How does a binder grip a surface made mostly of loops, where hydrophobic side chains lie among charges and exposed backbone groups? Covering the greasy parts pays, but any polar group stripped of its water needs a new partner. That is the problem posed by this site on a Phorbol-ester/DAG-type domain-containing protein from Leuconostoc.

The target sequence, possibly one domain of the protein: MIKGINVDYQGRCQHWHSVVDIVANLCAKCKCFYACYECHDVMNLHKFEPMSINNEERAVMCGVCNYQMTVWSYQHSNYQCPNCHHAFNQRCSLHNNTYFC

Our starting design, a helical minibinder of 93 residues: MRYEEILRLLDEIEAMESYDMIEPMERAYRLMKEEGMDPALIEVMERLIDAFRELRERGEETEERRERFEELMEHMYRFFKTVREYIRRRMAQ

Co-folded model of the target and the binder:
Amino acid sequence: MIKGINVDYQGRCQHWHSVVDIVANLCAKCKCFYACYECHDVMNLHKFEPMSINNEERAVMCGVCNYQMTVWSYQHSNYQCPNCHHAFNQRCSLHNNTYFC
Amino acid sequence: MRYEEILRLLDEIEAMESYDMIEPMERAYRLMKEEGMDPALIEVMERLIDAFRELRERGEETEERRERFEELMEHMYRFFKTVREYIRRRMAQ
Repeated sequence: MIKGINVDYQGRCQHWHSVVDIVANLCAKCKCFYACYECHDVMNLHKFEPMSINNEERAVMCGVCNYQMTVWSYQHSNYQCPNCHHAFNQRCSLHNNTYFC
Repeated sequence: MRYEEILRLLDEIEAMESYDMIEPMERAYRLMKEEGMDPALIEVMERLIDAFRELRERGEETEERRERFEELMEHMYRFFKTVREYIRRRMAQ
């Protein structure tokens, strides 16, 4: 289940709603998937806690097919889902420090 | 229109900076439910109201209580920004 504000069935939200805005990230503190860090920060007193690239936990999810992957797999995905091949938003790399550490 | 009243209530609440804001928060919450706004927004408002009520019920002013109040206020400001953006988009349609 992808949490967020005005979230559609593929994980697009109030803040990010383009065709490719379908990646959800796990907050290391909540252990829940959010459509974006802004949704998380509106819904929680604490701020989004990043997940380590070295963590084997499946902390990234494709909202199109629900495939869950490690941070490493996501970062080596060449901006598409390894399972269903749906494109990911390339501009999400601007927020790597928010989502990953 | 209920959206305009909700927006006015958010402005009123932000100007108070005291537990007196709980009552207008409750009014905004009821209007948000009547408008059928996104369930996540309604849930966050309810939780904020409950958190401020709980903090008020603690009684005596302590540094911990003041710090918690400020944290809740910062959270409320982030939330109100998103509520306003949600409403603006709905009114523009």

All structures and effects here come from computation, and none from experiment.

At the start, the binder's D38 reaches from a loop to target N6, its third helix meets target I5 and M43, and its fourth helix runs past target Q14, V42 and L45. Each mutant is made from the running best and compared with it.

Which word fits the binding of D38L with E85S and Y86Q: stronger or weaker?

Prediction: Much weaker. Leucine cannot replace the hydrogen bond from the binder's D38 side chain to the backbone of target N6, and glutamine removes the aromatic ring lying against target Q14. E85 only grazes that residue. The mutant has no reliable modelled pose, so we cannot tell which loss matters most.

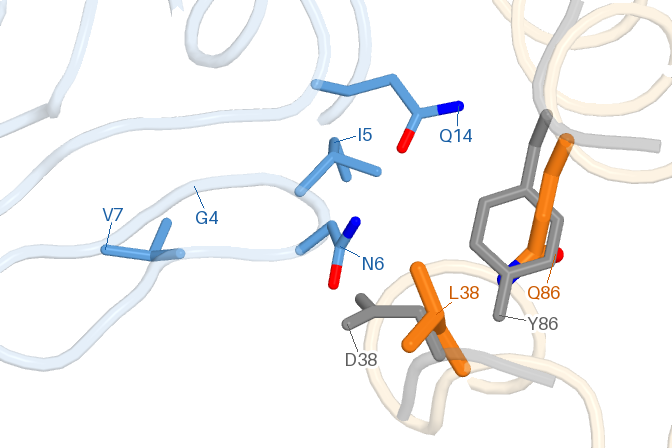
D38L and Y86Q near target I5, N6 and Q14, with old side chains gray, new ones orange and target residues blue. In every panel, a dashed line is a polar contact in that particular model; the text goes by what most predictions agree on, which may be fewer bonds.

Can you tell me how binding shifts, if at all, with L72N and H75K?

Prediction: It shifts sharply downward. On the fourth helix, H75 hydrogen-bonds to the backbone of target V42 and rests against target N44 and L45, while L72 brushes the latter. A flexible, charged lysine may suit this spot poorly, though no dependable structure emerges to show it.

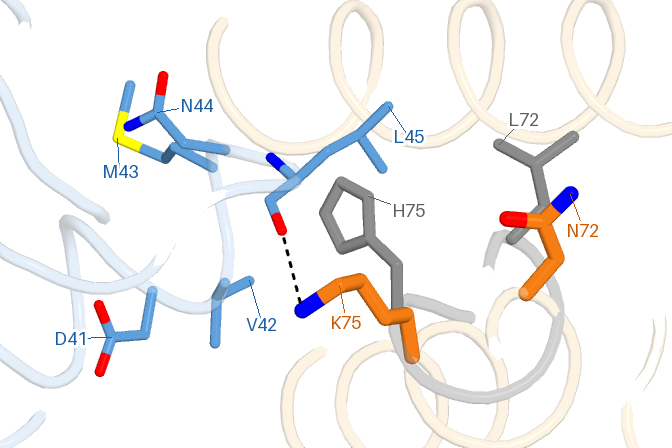
H75K and L72N beside target V42, N44 and L45.

Consider L41F, F79Y and R89G together: are they worth it?

Prediction: Probably not; binding is expected to fall. The new F41 and Y79 still meet target I5 and V42, respectively. Glycine, however, gives up R89's hydrogen bond and packing with target Q14 and may loosen the fourth helix. The binder's T82 also trades contact with target I5 for a hydrogen bond to target H15.

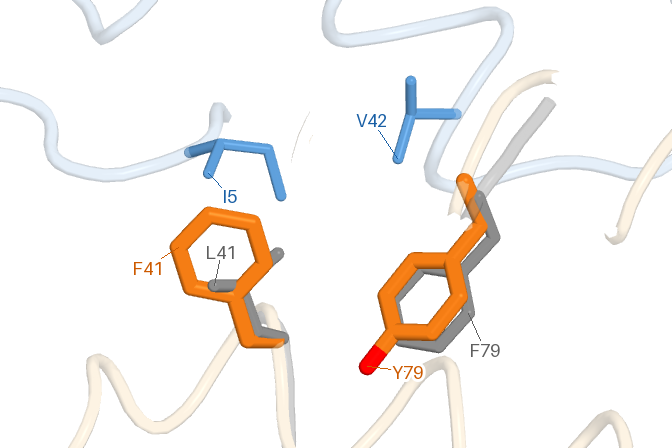
L41F and F79Y with target I5 and V42.

Stronger or weaker: what do you expect of L41V with F79E?

Prediction: Far weaker. L41 and F79 cover the hydrophobic target residues I5 and V42. Valine shortens the first side chain, and glutamate would put a charge against a nonpolar surface. That cost is an inference, since the mutant cannot be placed with confidence.

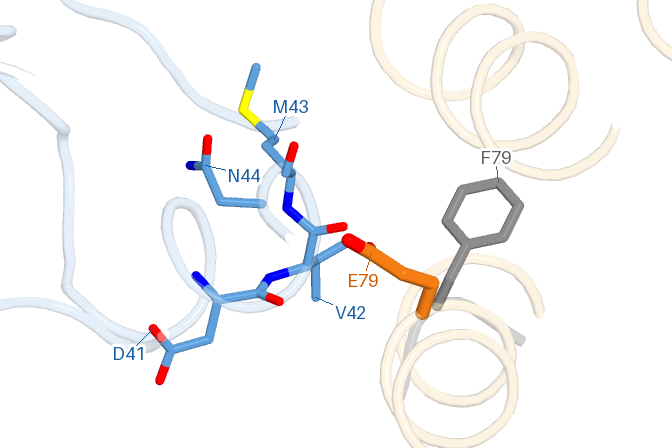
F79E laid onto the earlier design's pose, near target D41, V42 and M43.

Which way, if any, does binding move with A40G, R78K and Y86Q?

Prediction: It moves downward. The binder's R78 hydrogen-bonds to the backbone of target D41, N44 and L45, a spread that lysine's single amino group would struggle to match. The mutant also loses the Y86 ring and the A40 methyl group near target I5. Its pose is uncertain, and the causes remain entangled.

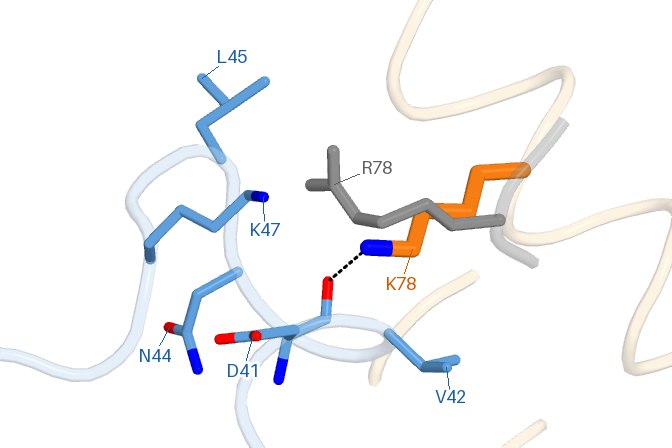
R78K among target D41, N44, L45 and K47.

Would D38N with E85R be worth making?

Prediction: Probably not, as computed binding falls. N38 keeps the hydrogen bond to target N6, and R85, on the fourth helix, gains a salt bridge with target E38. The binder's R89 stops packing against target Q14, but on balance the contacts look favorable and do not explain the decline.

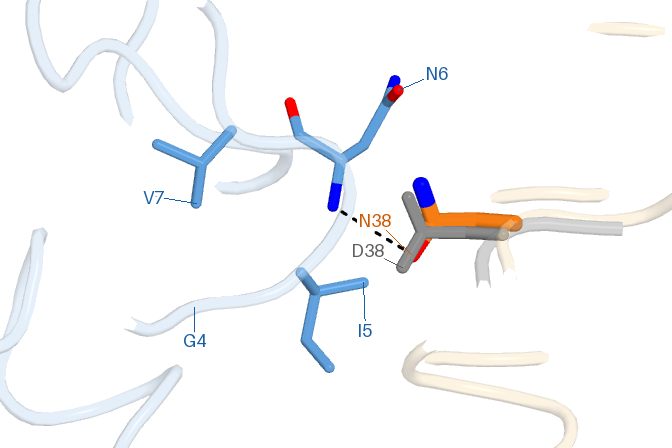
D38N alongside target G4, I5, N6 and V7.

Pick the word for binding with D38S and R78N: stronger or weaker?

Prediction: Weaker. Both new residues can form hydrogen bonds, but both are shorter than those they replace. They may fail to reach the target backbone, at N6 for serine and at D41, N44 and L45 for asparagine. No trustworthy pose is available to check this.

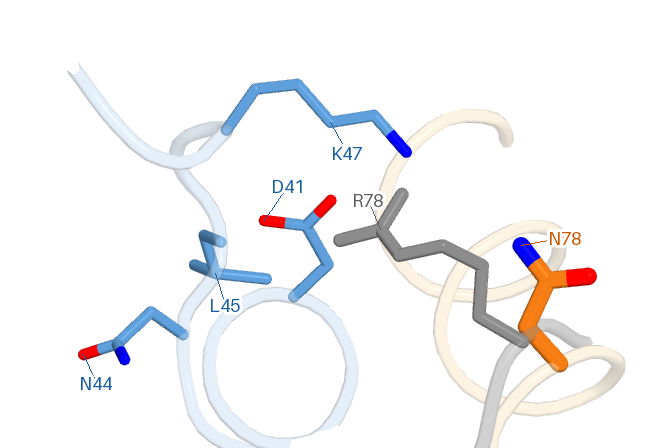
R78N with target D41, N44, L45 and K47.

How does binding respond to L41M, T82L and R89T?

Prediction: It declines. M41 still touches target I5, while the bulkier L82 leaves that residue, keeps target V42 and meets target Q14 and H15. T89 has no lasting contact. Meanwhile, the binder's R78 loses its hydrogen bonds to target D41 and N44, suggesting that the changes disturb the seating of the fourth helix.

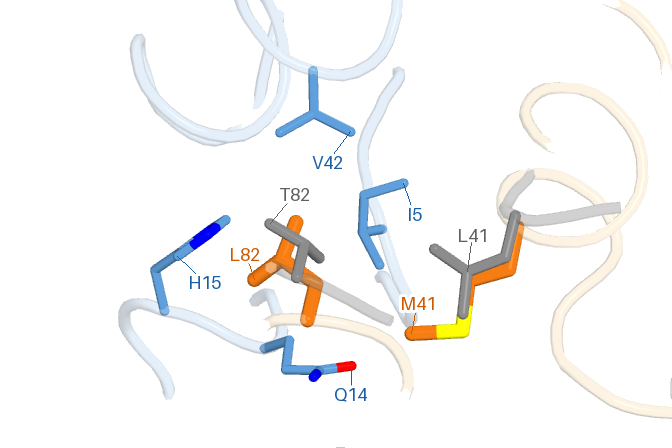
T82L and L41M near target I5, Q14, H15 and V42.

Suppose we make D38I and V44L: is that a good trade?

Prediction: Probably not; a steep fall in binding is expected. Isoleucine has no polar side chain to offer the backbone of target N6, and leucine adds bulk where the third helix meets target M43. Either could unsettle the interface, and the mutant finds no convincing position on the target.

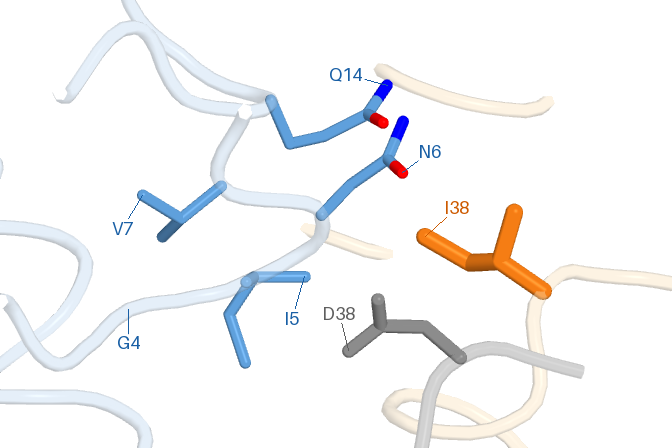
D38I beside target I5, N6 and V7.

Is binding stronger or weaker with D38H and E71D?

Prediction: Weaker. H38 retains the backbone hydrogen bond to target N6 and adds packing on target I5 and N6, while residue 71 only skims target L45 in either form. As in the D38N mutant, the binder's T82 gains a bond to target H15 and R89 loses packing on target Q14. These contacts offer no clear cause.

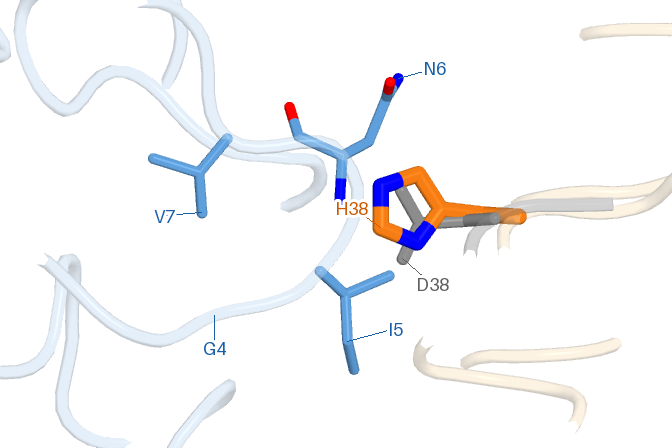
D38H next to target G4, I5, N6 and V7.

What shift in binding, if any, follows A40M, L72A and R89H?

Prediction: A downward one. Methionine needs more room than A40, which sits lightly by target G4, I5 and M43. Alanine shortens the side chain near target L45, and histidine may not reach target Q14 as R89 does. With the pose unresolved, these remain possibilities.

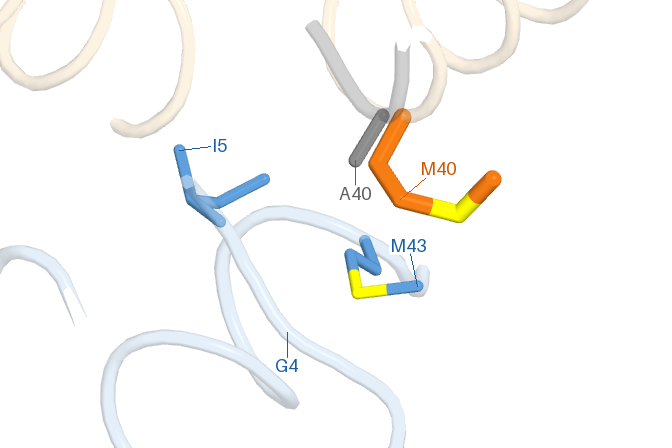
A40M near target G4, I5 and M43.

What about P39A, D50E and F79L: worth a try?

Prediction: Probably, yes. A large gain in binding is expected. Residues 39 and 50, on the third helix, make no stable target contact before or after, and L79 sits on target V42 as phenylalanine did.

The differences appear elsewhere. The binder's K81 gains a salt bridge with target E38, T82 hydrogen-bonds to target H15, and D38 meets target I5, although T82 lets go of target V42 and R89 of target Q14. Perhaps the smaller leucine or the removal of proline lets the helices settle differently, but no substitution can take sole credit. All three carry forward in the new running best.

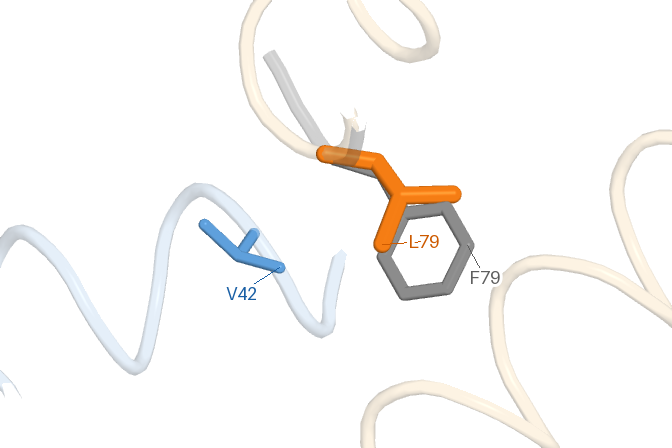
F79L against target V42.

Now add H75Q and V83L: stronger or weaker?

Prediction: Stronger. Q75 keeps the hydrogen bond to the backbone of target V42 and the packing on target N44 and L45, though it drops a bond that H75 makes to target N44. L83 has no steady target contact and may act within the binder. New packing joins D38 to target N6, A40 to target I5 and R78 to target V42, suggesting a closer overall fit. Both substitutions join the running best.

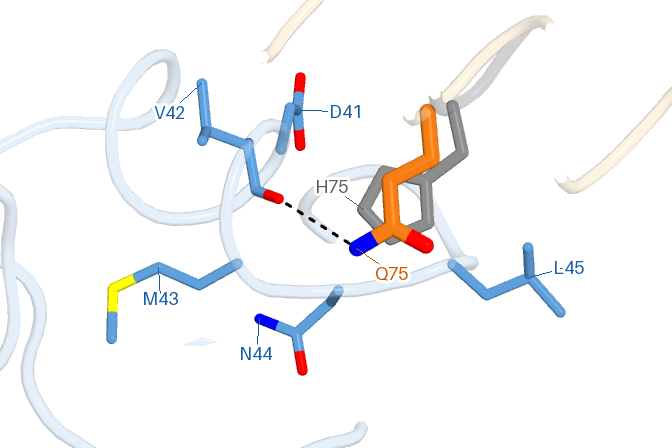
H75Q beside target V42, N44 and L45.

Can you say where binding goes with D20E, Q75H and T82A?

Prediction: It goes far down. Residue 20 lies off the interface, and H75 regains its bond to target N44. Alanine, though, loses T82's hydrogen bond to target H15 and its packing on target I5 and H15, contacting target Q14 and V42 instead. Threonine's mix of hydroxyl and methyl may suit this spot, but the mutant does not isolate it.

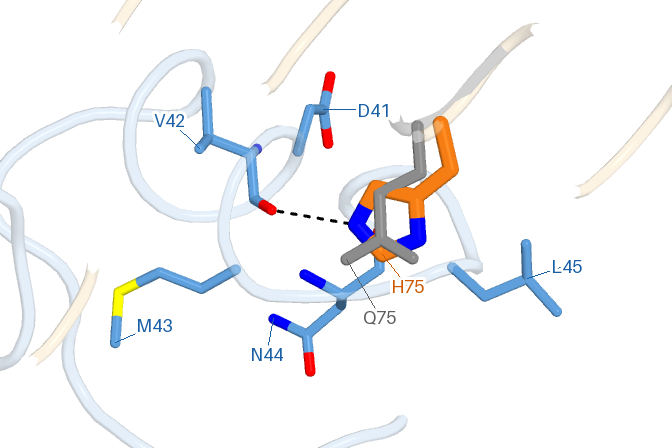
Q75H with target V42, N44 and L45.

Is there anything to gain from R78K with R90N?

Prediction: Probably not; modelled binding drops. K78 still touches target D41 but loses all of arginine's hydrogen bonds to the target backbone. Residue 90 has no persistent contact either way. Since lysine keeps the charge, the likely lesson is that arginine's broad guanidinium group matters for the way it donates hydrogen bonds.

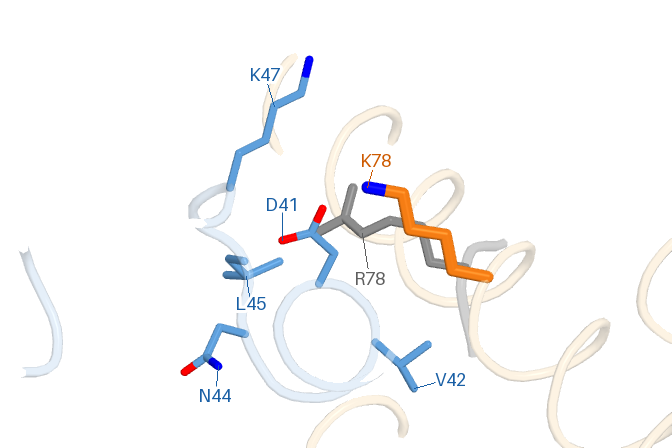
R78K near target D41, V42, N44, L45 and K47.

Which describes binding with D38T, E71D and Q75D: stronger or weaker?

Prediction: Far weaker. In the running best, E71 and Q75 both lean on target L45, and Q75 hydrogen-bonds to the backbone of target V42. Aspartate is shorter than either and cannot donate a hydrogen bond as glutamine does. In the loop, threonine may not reproduce D38's hold on target I5 and N6. The mutant has no settled pose, so these explanations are tentative.

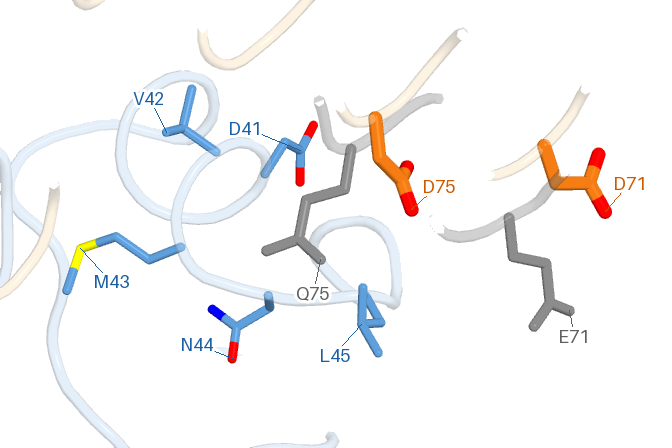
Q75D and E71D beside target V42, N44 and L45.

How does binding shift, if at all, when L41F accompanies R78K?

Prediction: It shifts steeply downward. Lysine rests on target D41 and V42, again without the backbone hydrogen bonds. F41 stays on target I5, but the binder's D38, V44 and E71 lose packing on target I5, V42 and L45, respectively. The larger ring may compound the loss of arginine by displacing its neighbors.

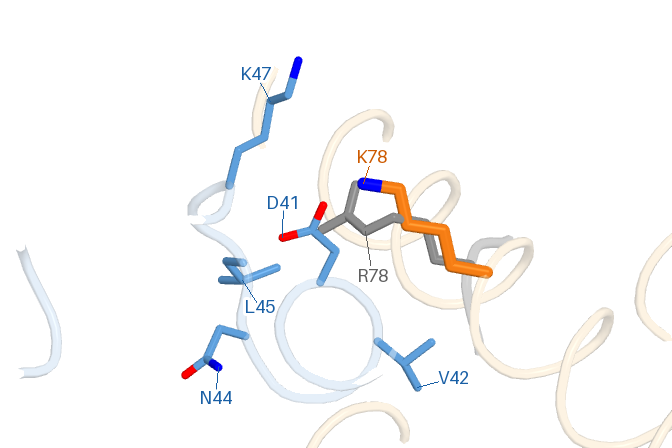
R78K with target D41, V42, N44, L45 and K47.

Think about Q75S with Y86R: is the pair worth it?

Prediction: Probably not; a large loss of binding is expected. Serine may be too short to reach the backbone of target V42 or to cover target N44 and L45 as Q75 does. Farther along the fourth helix, a flexible, charged arginine replaces the ring resting on target N6 and Q14. The modelled complex is too uncertain to separate the two effects.

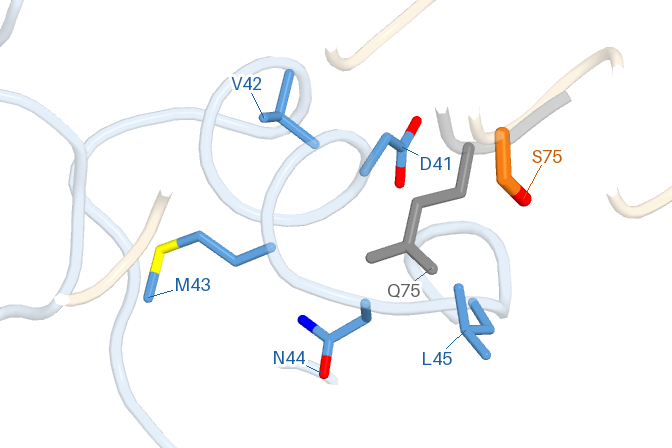
Q75S near target V42, N44 and L45.

The overall best design carries P39A, D50E, H75Q, F79L and V83L. It is predicted to bind far more strongly than the starting design, and its interface is modelled with confidence.

Its sequence: MRYEEILRLLDEIEAMESYDMIEPMERAYRLMKEEGMDAALIEVMERLIEAFRELRERGEETEERRERFEELMEQMYRLFKTLREYIRRRMAQ

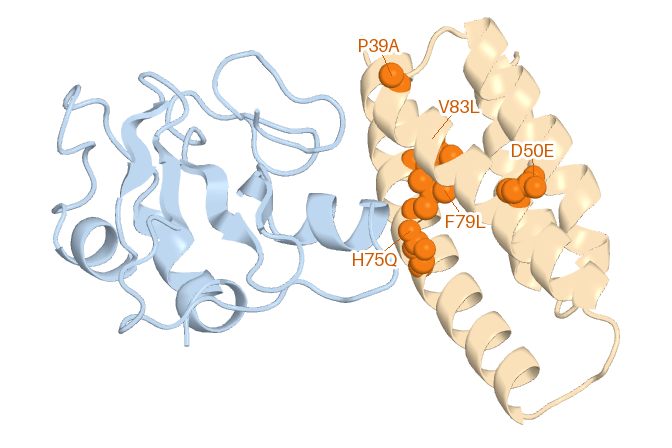
The whole final complex, with the target pale blue, the binder pale orange and the side chains that differ from the start as orange spheres.

So what does this target want from a binder? The predictions favor moderately sized nonpolar side chains over its hydrophobic residues: the binder's A40 and L41 on target I5, V44 on target V42 and M43, and L79 on target V42. Around them, they favor polar groups that reach the exposed target backbone. Aspartate at binder position 38 serves target N6, glutamine at 75 serves target V42, and arginine at 78 spans target D41, N44 and L45, despite the like charge of target K47 nearby.

The rest of the fourth helix completes the modelled interface. The binder's E71 lies against target L45, K81 pairs with target E38, T82 offers its hydroxyl to target H15, and Y86 lays its ring on target N6 and Q14. R89 meets target Q14 and H17 in the final model, though its contacts vary between designs.

The predictions disfavor mutants that replace D38 or R78, even with close relatives, that put a charge at 75 or 79, or that swap out T82 or Y86. Because every mutant combines substitutions, these preferences are inferences. Both predicted gains also include changes at positions with no lasting target contact, so the residues that shape the binder's own helices deserve attention too.